Scientist: The target is the Nudix hydrolase domain of NudC, the NAD-capped RNA hydrolase from Stutzerimonas stutzeri.

Target sequence: PRLSPSMIVLVTRGDELLLARSPRFAPGVYSTLAGYVEPGESVEQCVAREVREEVGVDIHPPQYIASQGWPFPHSLMLGFHAEYAGGEIVPQPEEIEDARWFHIDNLPALPARQSIARYLIELY

Starting minibinder sequence: SELQRQHDQTAARLREEIKKASGEDREAMKRQLAYFRKVFERNKANLGPEEFAREFRKLMMDVHLYYFPRNNQ

Predicted starting complex, target first:
């Protein structure tokens, strides 16, 4: 059996969360950032690379929070929090329709409560 | 094909989770399932094999971002 490792990360800056939406999301819904691990990198390297590729910001080393399997095919998603370390948000246009800092008291529509994305947000 | 199988299994899992959900969560999950199936069929009909596979990986990531059960016990 093969595993398809991936990561999901909530990037934070104090009381603000970096949330993004792809063109494929339902209108108004934002979520955390995610991506597949590529050959030759660690999961931590994947987190930093995907954040930089998708939204242009740098992060401090990520903190592992939880993982989630998806039965057949066997997917493994590793979840993280990561603190903002610098840079301006520059969305990668093919993947990201919009990305913004949202204050924790004023969040947009979010994924379902059962999702790991929601868990990462609510845990913070 | 392999992509069709993965799609069908993912859709079946989402249908089972919809049966367990209620209220706004159930309706959001129904919309996600409809979107997942619609985009898959559109891409299957309109894209060549390599682009279809690439777009399917993106569609699967959207499922993870919207709905991947946190409580697998």
């Amino acid at each position: 059996p093969r595993l398809s490792p991936s990561m999901i990360v909530l990037v934070t800056r104090g009381d603000e969360l970096l949330l993004a939406r792809s063109p494929r999301f339902a209108p108004g819904v934002y979520s955390t950032l995610a991506g597949y691990v590529e050959p030759g990198e660690s999961v931590e390297q994947c987190v930093a690379r995907e954040v930089r590729e998708e939204v242009g910001v740098d992060i401090h080393p990520p903190q592992y929070i939880a993982s989630q399997g998806w039965p057949f095919p066997h997917s493994l998603m590793l979840g993280f929090h990561a603190e903002y370390a610098g840079g301006e948000i520059v969305p990668q246009p093919e993947e990201i329709e919009d990305a913004r800092w949202f204050h924790i008291d004023n969040l947009p529509a979010l994924p379902a409560r059962q999702s790991i994305a929601r868990y990462l947000i609510e845990l913070y | 094909s392999e992509l069709q199988r993965q799609h069908d299994q993912t859709a079946a899992r989402l249908r089972e989770e919809i049966k367990k959900a209620s209220g706004e969560d159930r309706e959001a999950m129904k919309r996600q399932l409809a979107y997942f199936r619609k985009v898959f069929e559109r891409n299957k009909a309109n894209l060549g094999p390599e682009e279809f596979a690439r777009e399917f990986r993106k569609l699967m990531m959207d499922v993870h971002l919207y709905y991947f059960p946190r409580n697998n016990q």

Every structure and binding effect discussed here is a computed prediction, not a measurement.

The first trial changes the binder from D to A at position 62 and L to M at position 65. What happens?

Colleague: In the binder's third helix, D62 forms a salt bridge with target R24, while L65 rests on target I8 and A34. The predicted effect is positive, making this the current lead. A62 meets target F25, and M65 adds target M77 to leucine's contacts. Better nonpolar packing may explain it, though neither replacement can be credited alone.

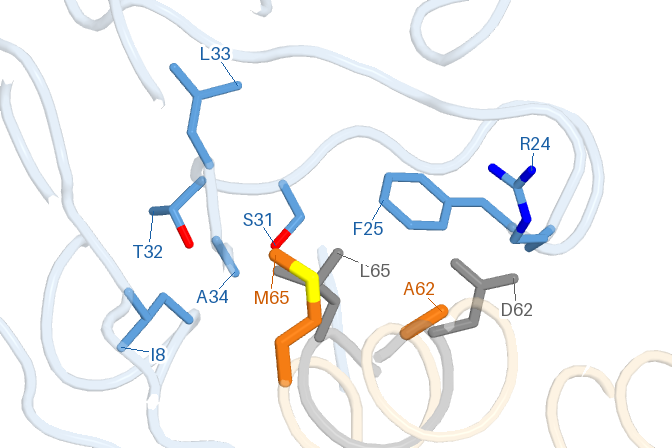
D to A at position 62 and L to M at position 65 near target I8, R24, F25 and A34, with old side chains gray, new ones orange and target residues blue. In every panel, a dashed line is a polar contact in that particular model; the text goes by what most predictions agree on, which may be fewer bonds.

Scientist: What about Y to Q at position 35 with R to L at position 70?

Colleague: Y35, in the second helix, hydrogen-bonds to the target's P23 backbone and lies along target residues 24 to 27. Loop residue R70 touches target I116 and Y119, with backbone bonds to Q68 and Q114. The pair is superior by the score and is kept. Q35 retains the P23 bond, and L70 packs against target Q68, I116 and Y119, a largely nonpolar patch that may prefer an uncharged partner.

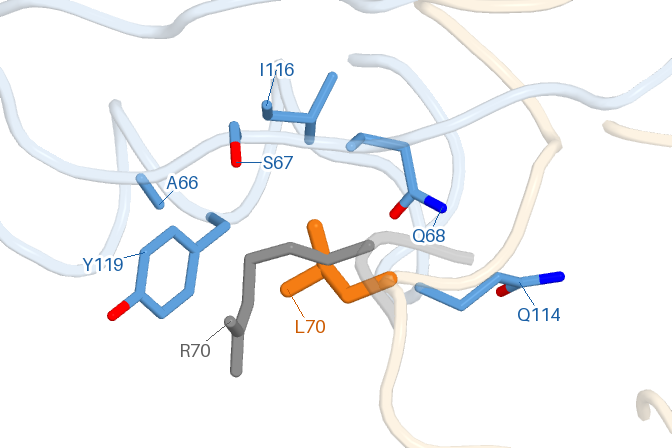
R to L at position 70, beside target Q68, I116 and Y119.

Scientist: And E to L at position 17 with A to I at position 28?

Colleague: E17, in the first helix, grazes target Q114, and A28, in the second, has no lasting contact. The modelled interaction gets stronger, so both carry forward. L17 still only grazes Q114, and I28 brushes target A26, V29 and L110. Binder D25 and Y67 gain hydrogen bonds to the target, but the replacements' own contacts explain little.

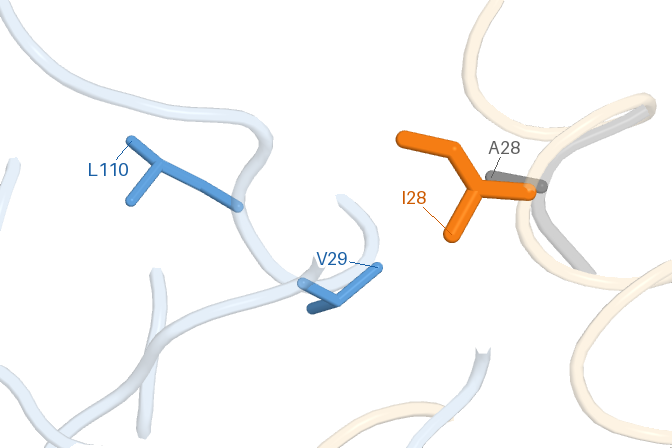
A to I at position 28, with target V29 and L110.

Scientist: How does Q to K at position 32 fare?

Colleague: From the second helix, Q32 hydrogen-bonds to the target backbone at R24 and A26 and lies against F25 and A26. The predicted effect is strongly negative, so glutamine stays. Lysine loses both bonds and hardly reaches F25 and A26. An amide can both donate and accept hydrogen bonds, which probably suits this backbone better than a charged donor.

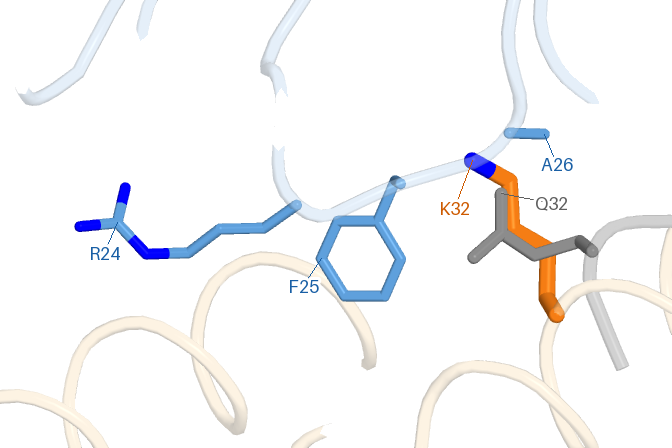
Q to K at position 32, facing target R24, F25 and A26.

Scientist: What does L to Q at position 59 do?

Colleague: L59, in the third helix, leans on target R24. The modelled interaction gets weaker, and the current lead stands. Glutamine also touches R24, so the contacts leave the loss unexplained. Leucine may better match the hydrocarbon stem of arginine.

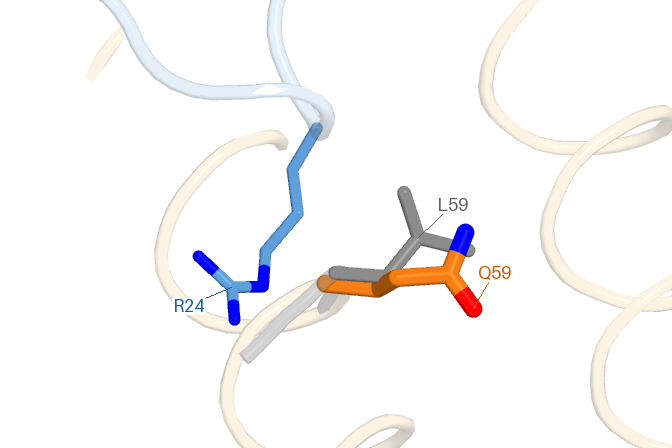
L to Q at position 59, next to target R24.

Scientist: And R to P at position 57?

Colleague: R57, in the same helix, sits against target Y36. The predicted effect is neutral, and arginine remains. Proline keeps that packing and shows a backbone hydrogen bond to Y36. Although proline often disturbs helices, this contact seems not to need a long, charged side chain.

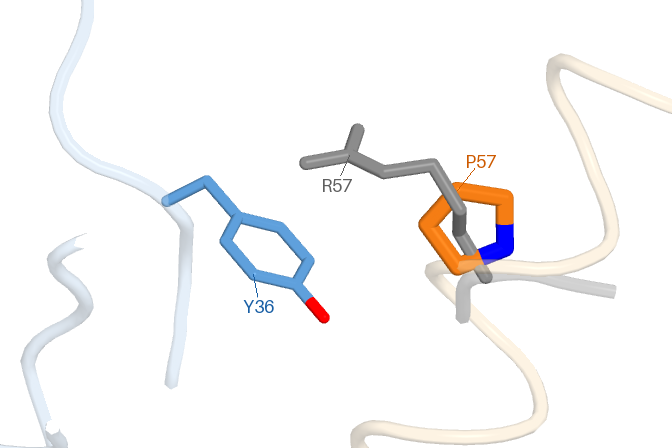
R to P at position 57, beside target Y36.

Scientist: What comes of Y to N at position 67?

Colleague: Y67 ends the third helix, its backbone bonded to target Q114. Asparagine is superior by the score and joins the current lead. That bond persists, while binder F68 gains a backbone bond to target Q68 and other contacts come and go. Any benefit is probably indirect.

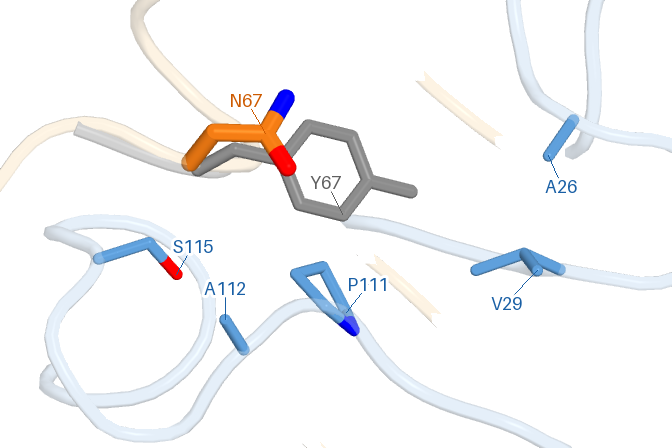
Y to N at position 67, with target P111, A112 and S115.

Scientist: Suppose we pair R to E at position 57 with N to E at position 67?

Colleague: R57 has packing and a backbone bond with target Y36, and N67 has its bond to target Q114. The modelled interaction is about unchanged, so neither is adopted. E57 preserves the Y36 contacts despite the reversed charge, while E67 instead meets target W70 and P71. Packing gained and lost elsewhere may cancel out.

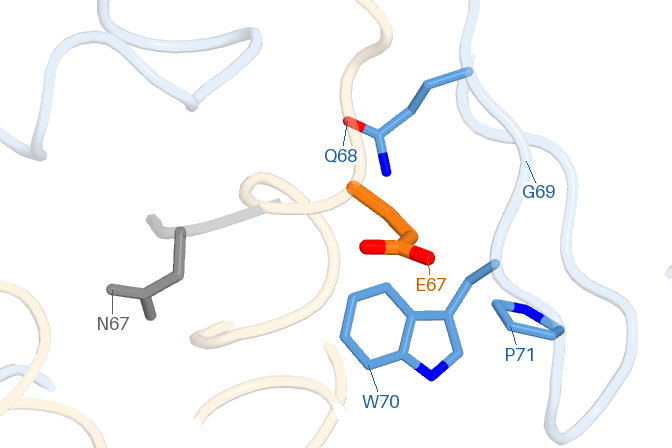
N to E at position 67 near target W70 and P71, with the old binder laid onto the new pose.

Scientist: What about D to W at position 25 with M to W at position 61?

Colleague: D25, in the second helix, touches target A112 and holds R113 through a salt bridge and a bond to its backbone. M61, in the third, nestles against target A34, G35, Y36 and M77. This variant is far inferior by the score and is dropped. No reliable bound arrangement emerges. Lost charge pairing or crowding by tryptophan could be responsible, but the trial cannot separate them.

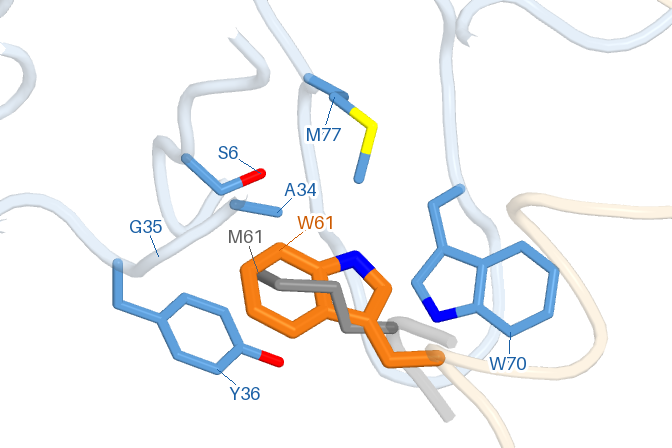
M to W at position 61, among target A34, G35, Y36 and M77.

Scientist: How about L to Q at position 70?

Colleague: L70 contacts target I116 and Y119 and pairs backbone to backbone with Q114. The two designs are roughly level by the score, so leucine stays. Glutamine gives up Y119 but bonds to the target's S67 backbone, perhaps an even trade.

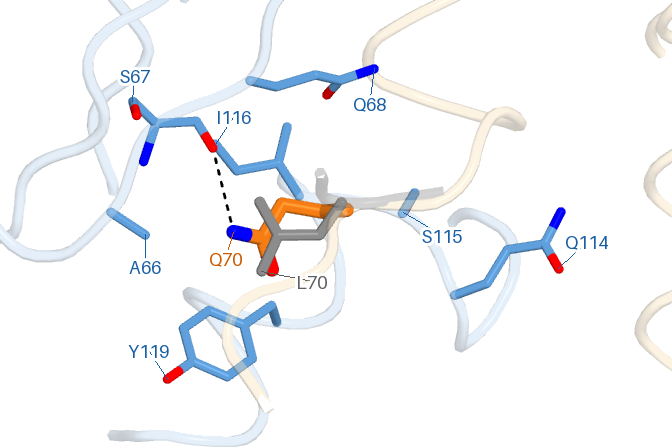
L to Q at position 70, near target S67, Q114, I116 and Y119.

Scientist: And Q to V at position 35 with K to F at position 58?

Colleague: Q35 bonds to the target's P23 backbone and touches F25 and A26. K58, in the third helix, forms a salt bridge with target E95 while lying against the like-charged R24. The modelled interaction gets much weaker, and both are discarded. The binder's placement is too uncertain to read contacts from. Neither new side chain can make those polar links, a plausible cause.

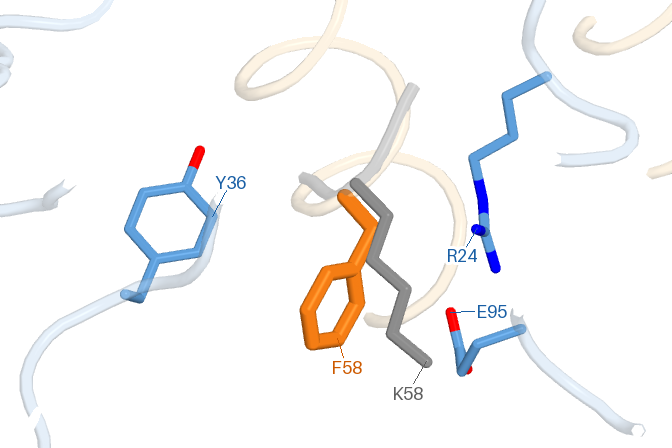
K to F at position 58 near target R24, Y36 and E95, with the variant laid onto the earlier design's pose.

Scientist: What happens with Q to L at position 35?

Colleague: Q35 starts with the same contacts to target P23, F25 and A26. The predicted effect is negative, leaving the current lead in place. Leucine touches target R24 and F25 but loses the P23 bond. Both tyrosine and glutamine make that bond, suggesting a hydrogen-bond donor matters here.

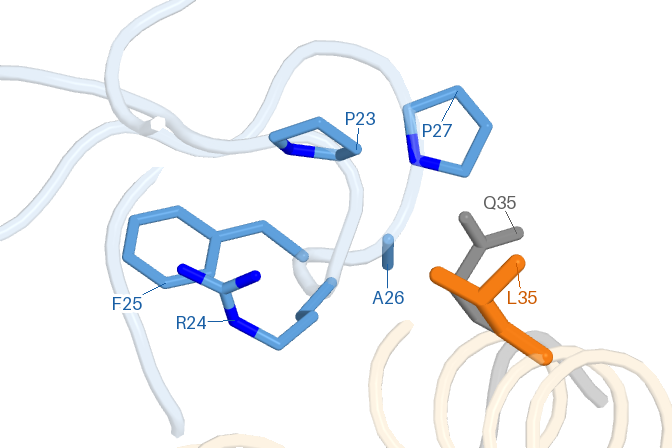
Q to L at position 35, alongside target P23 through P27.

Scientist: And Y to L at position 66?

Colleague: Y66, in the third helix, contacts target F25, V29, S31 and P111, and bonds to the backbones of V29 and A112. The modelled interaction gets stronger, and leucine is kept. It retains F25, P111 and the A112 bond, while binder V39 now reaches target R24. The smaller side chain may let the helices settle more comfortably.

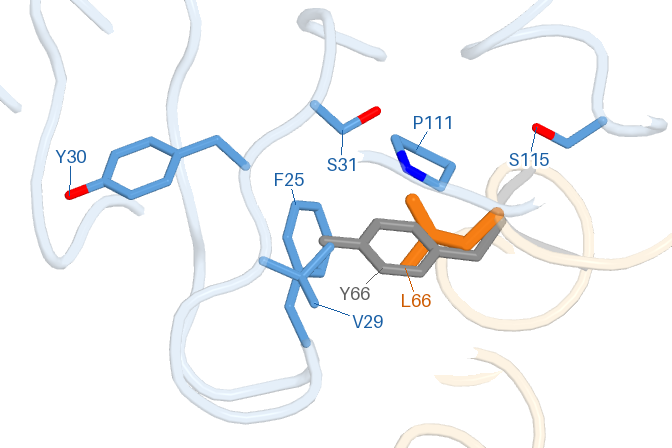
Y to L at position 66, with target F25, V29, S31 and P111.

Scientist: What of A to S at position 62 with H to Y at position 64?

Colleague: Along the third helix, A62 touches target F25 and H64 touches target W70. The predicted effect is negligible, so neither carries forward. Both contacts survive and Y64 adds target P71, but binder Q32 loses its bond to target R24, possibly offsetting that.

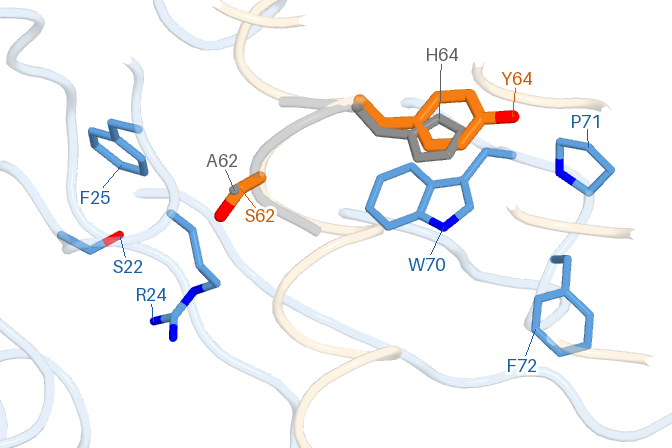
A to S at position 62 and H to Y at position 64, near target F25, W70 and P71.

Scientist: And H to Y at position 64 alone?

Colleague: H64 again starts against target W70. The variant is comparable by the score, and histidine remains. Tyrosine also rests on W70, so either ring appears to serve. This suggests serine matters little in the previous trial too.

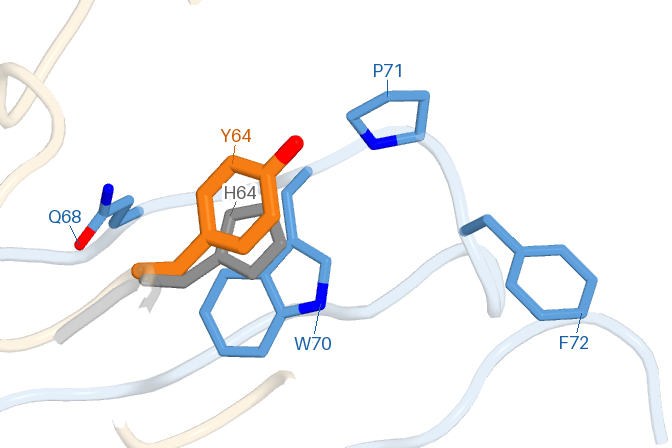
H to Y at position 64, beside target Q68, W70, P71 and F72.

Scientist: How does R to H at position 57 fare?

Colleague: R57 has its packing and backbone bond with target Y36. The modelled interaction holds about steady, and the current lead is retained. Histidine keeps both and adds target P73. As with proline and glutamate, side-chain identity seems secondary here.

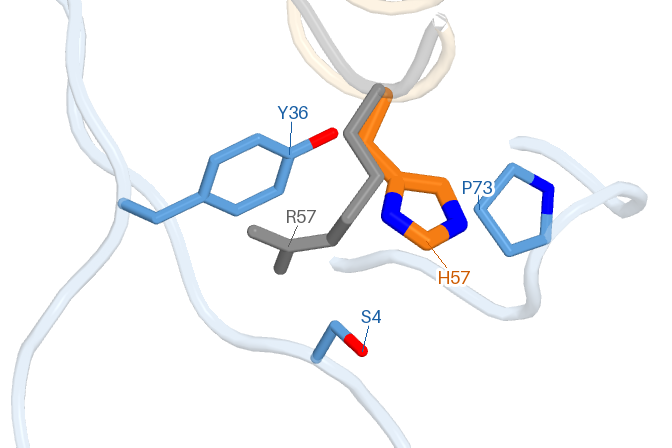
R to H at position 57, with target S4, Y36 and P73.

Scientist: Which design is best overall?

Colleague: The one from the trial of Y to L at position 66, which is far superior to the start by the score. It carries L17, I28, Q35, A62, M65, L66, N67 and L70.

Its sequence: SELQRQHDQTAARLRELIKKASGEDREIMKRQLAQFRKVFERNKANLGPEEFAREFRKLMMAVHMLNFPLNNQ

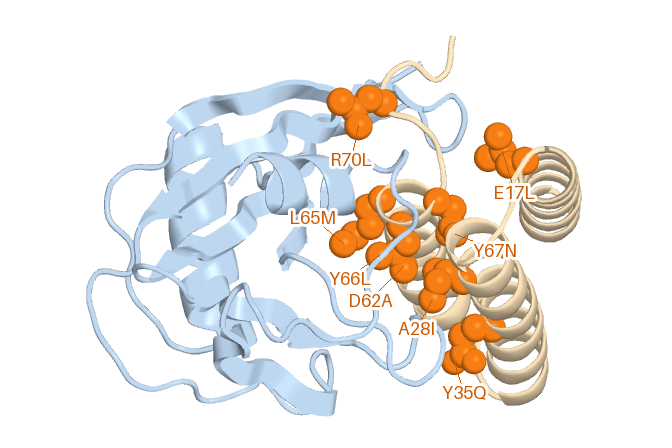
The whole final complex, with the target pale blue, the binder pale orange and side chains that differ from the start as orange spheres.

Scientist: What does this target want from a binder?

Colleague: The predictions favor a nonpolar face on the third helix, with M61 and M65 against target A34 and M77, A62 and L66 against target F25, and L59 along target R24. Beyond it, leucine or glutamine at binder position 70 covers target I116.

They also favor polar anchors, most clearly glutamines at binder positions 32 and 35, bonded to the target backbone at P23, R24 and A26. Salt bridges from binder D25 to target R113 and binder K58 to target E95 look useful, though neither is tested alone. Binder position 57 is tolerant, 64 accepts histidine or tyrosine, and 67 prefers asparagine to tyrosine.

The predictions argue against lysine at 32, leucine at 35 and glutamine at 59, and against pairing tryptophans at 25 and 61 or valine at 35 with phenylalanine at 58.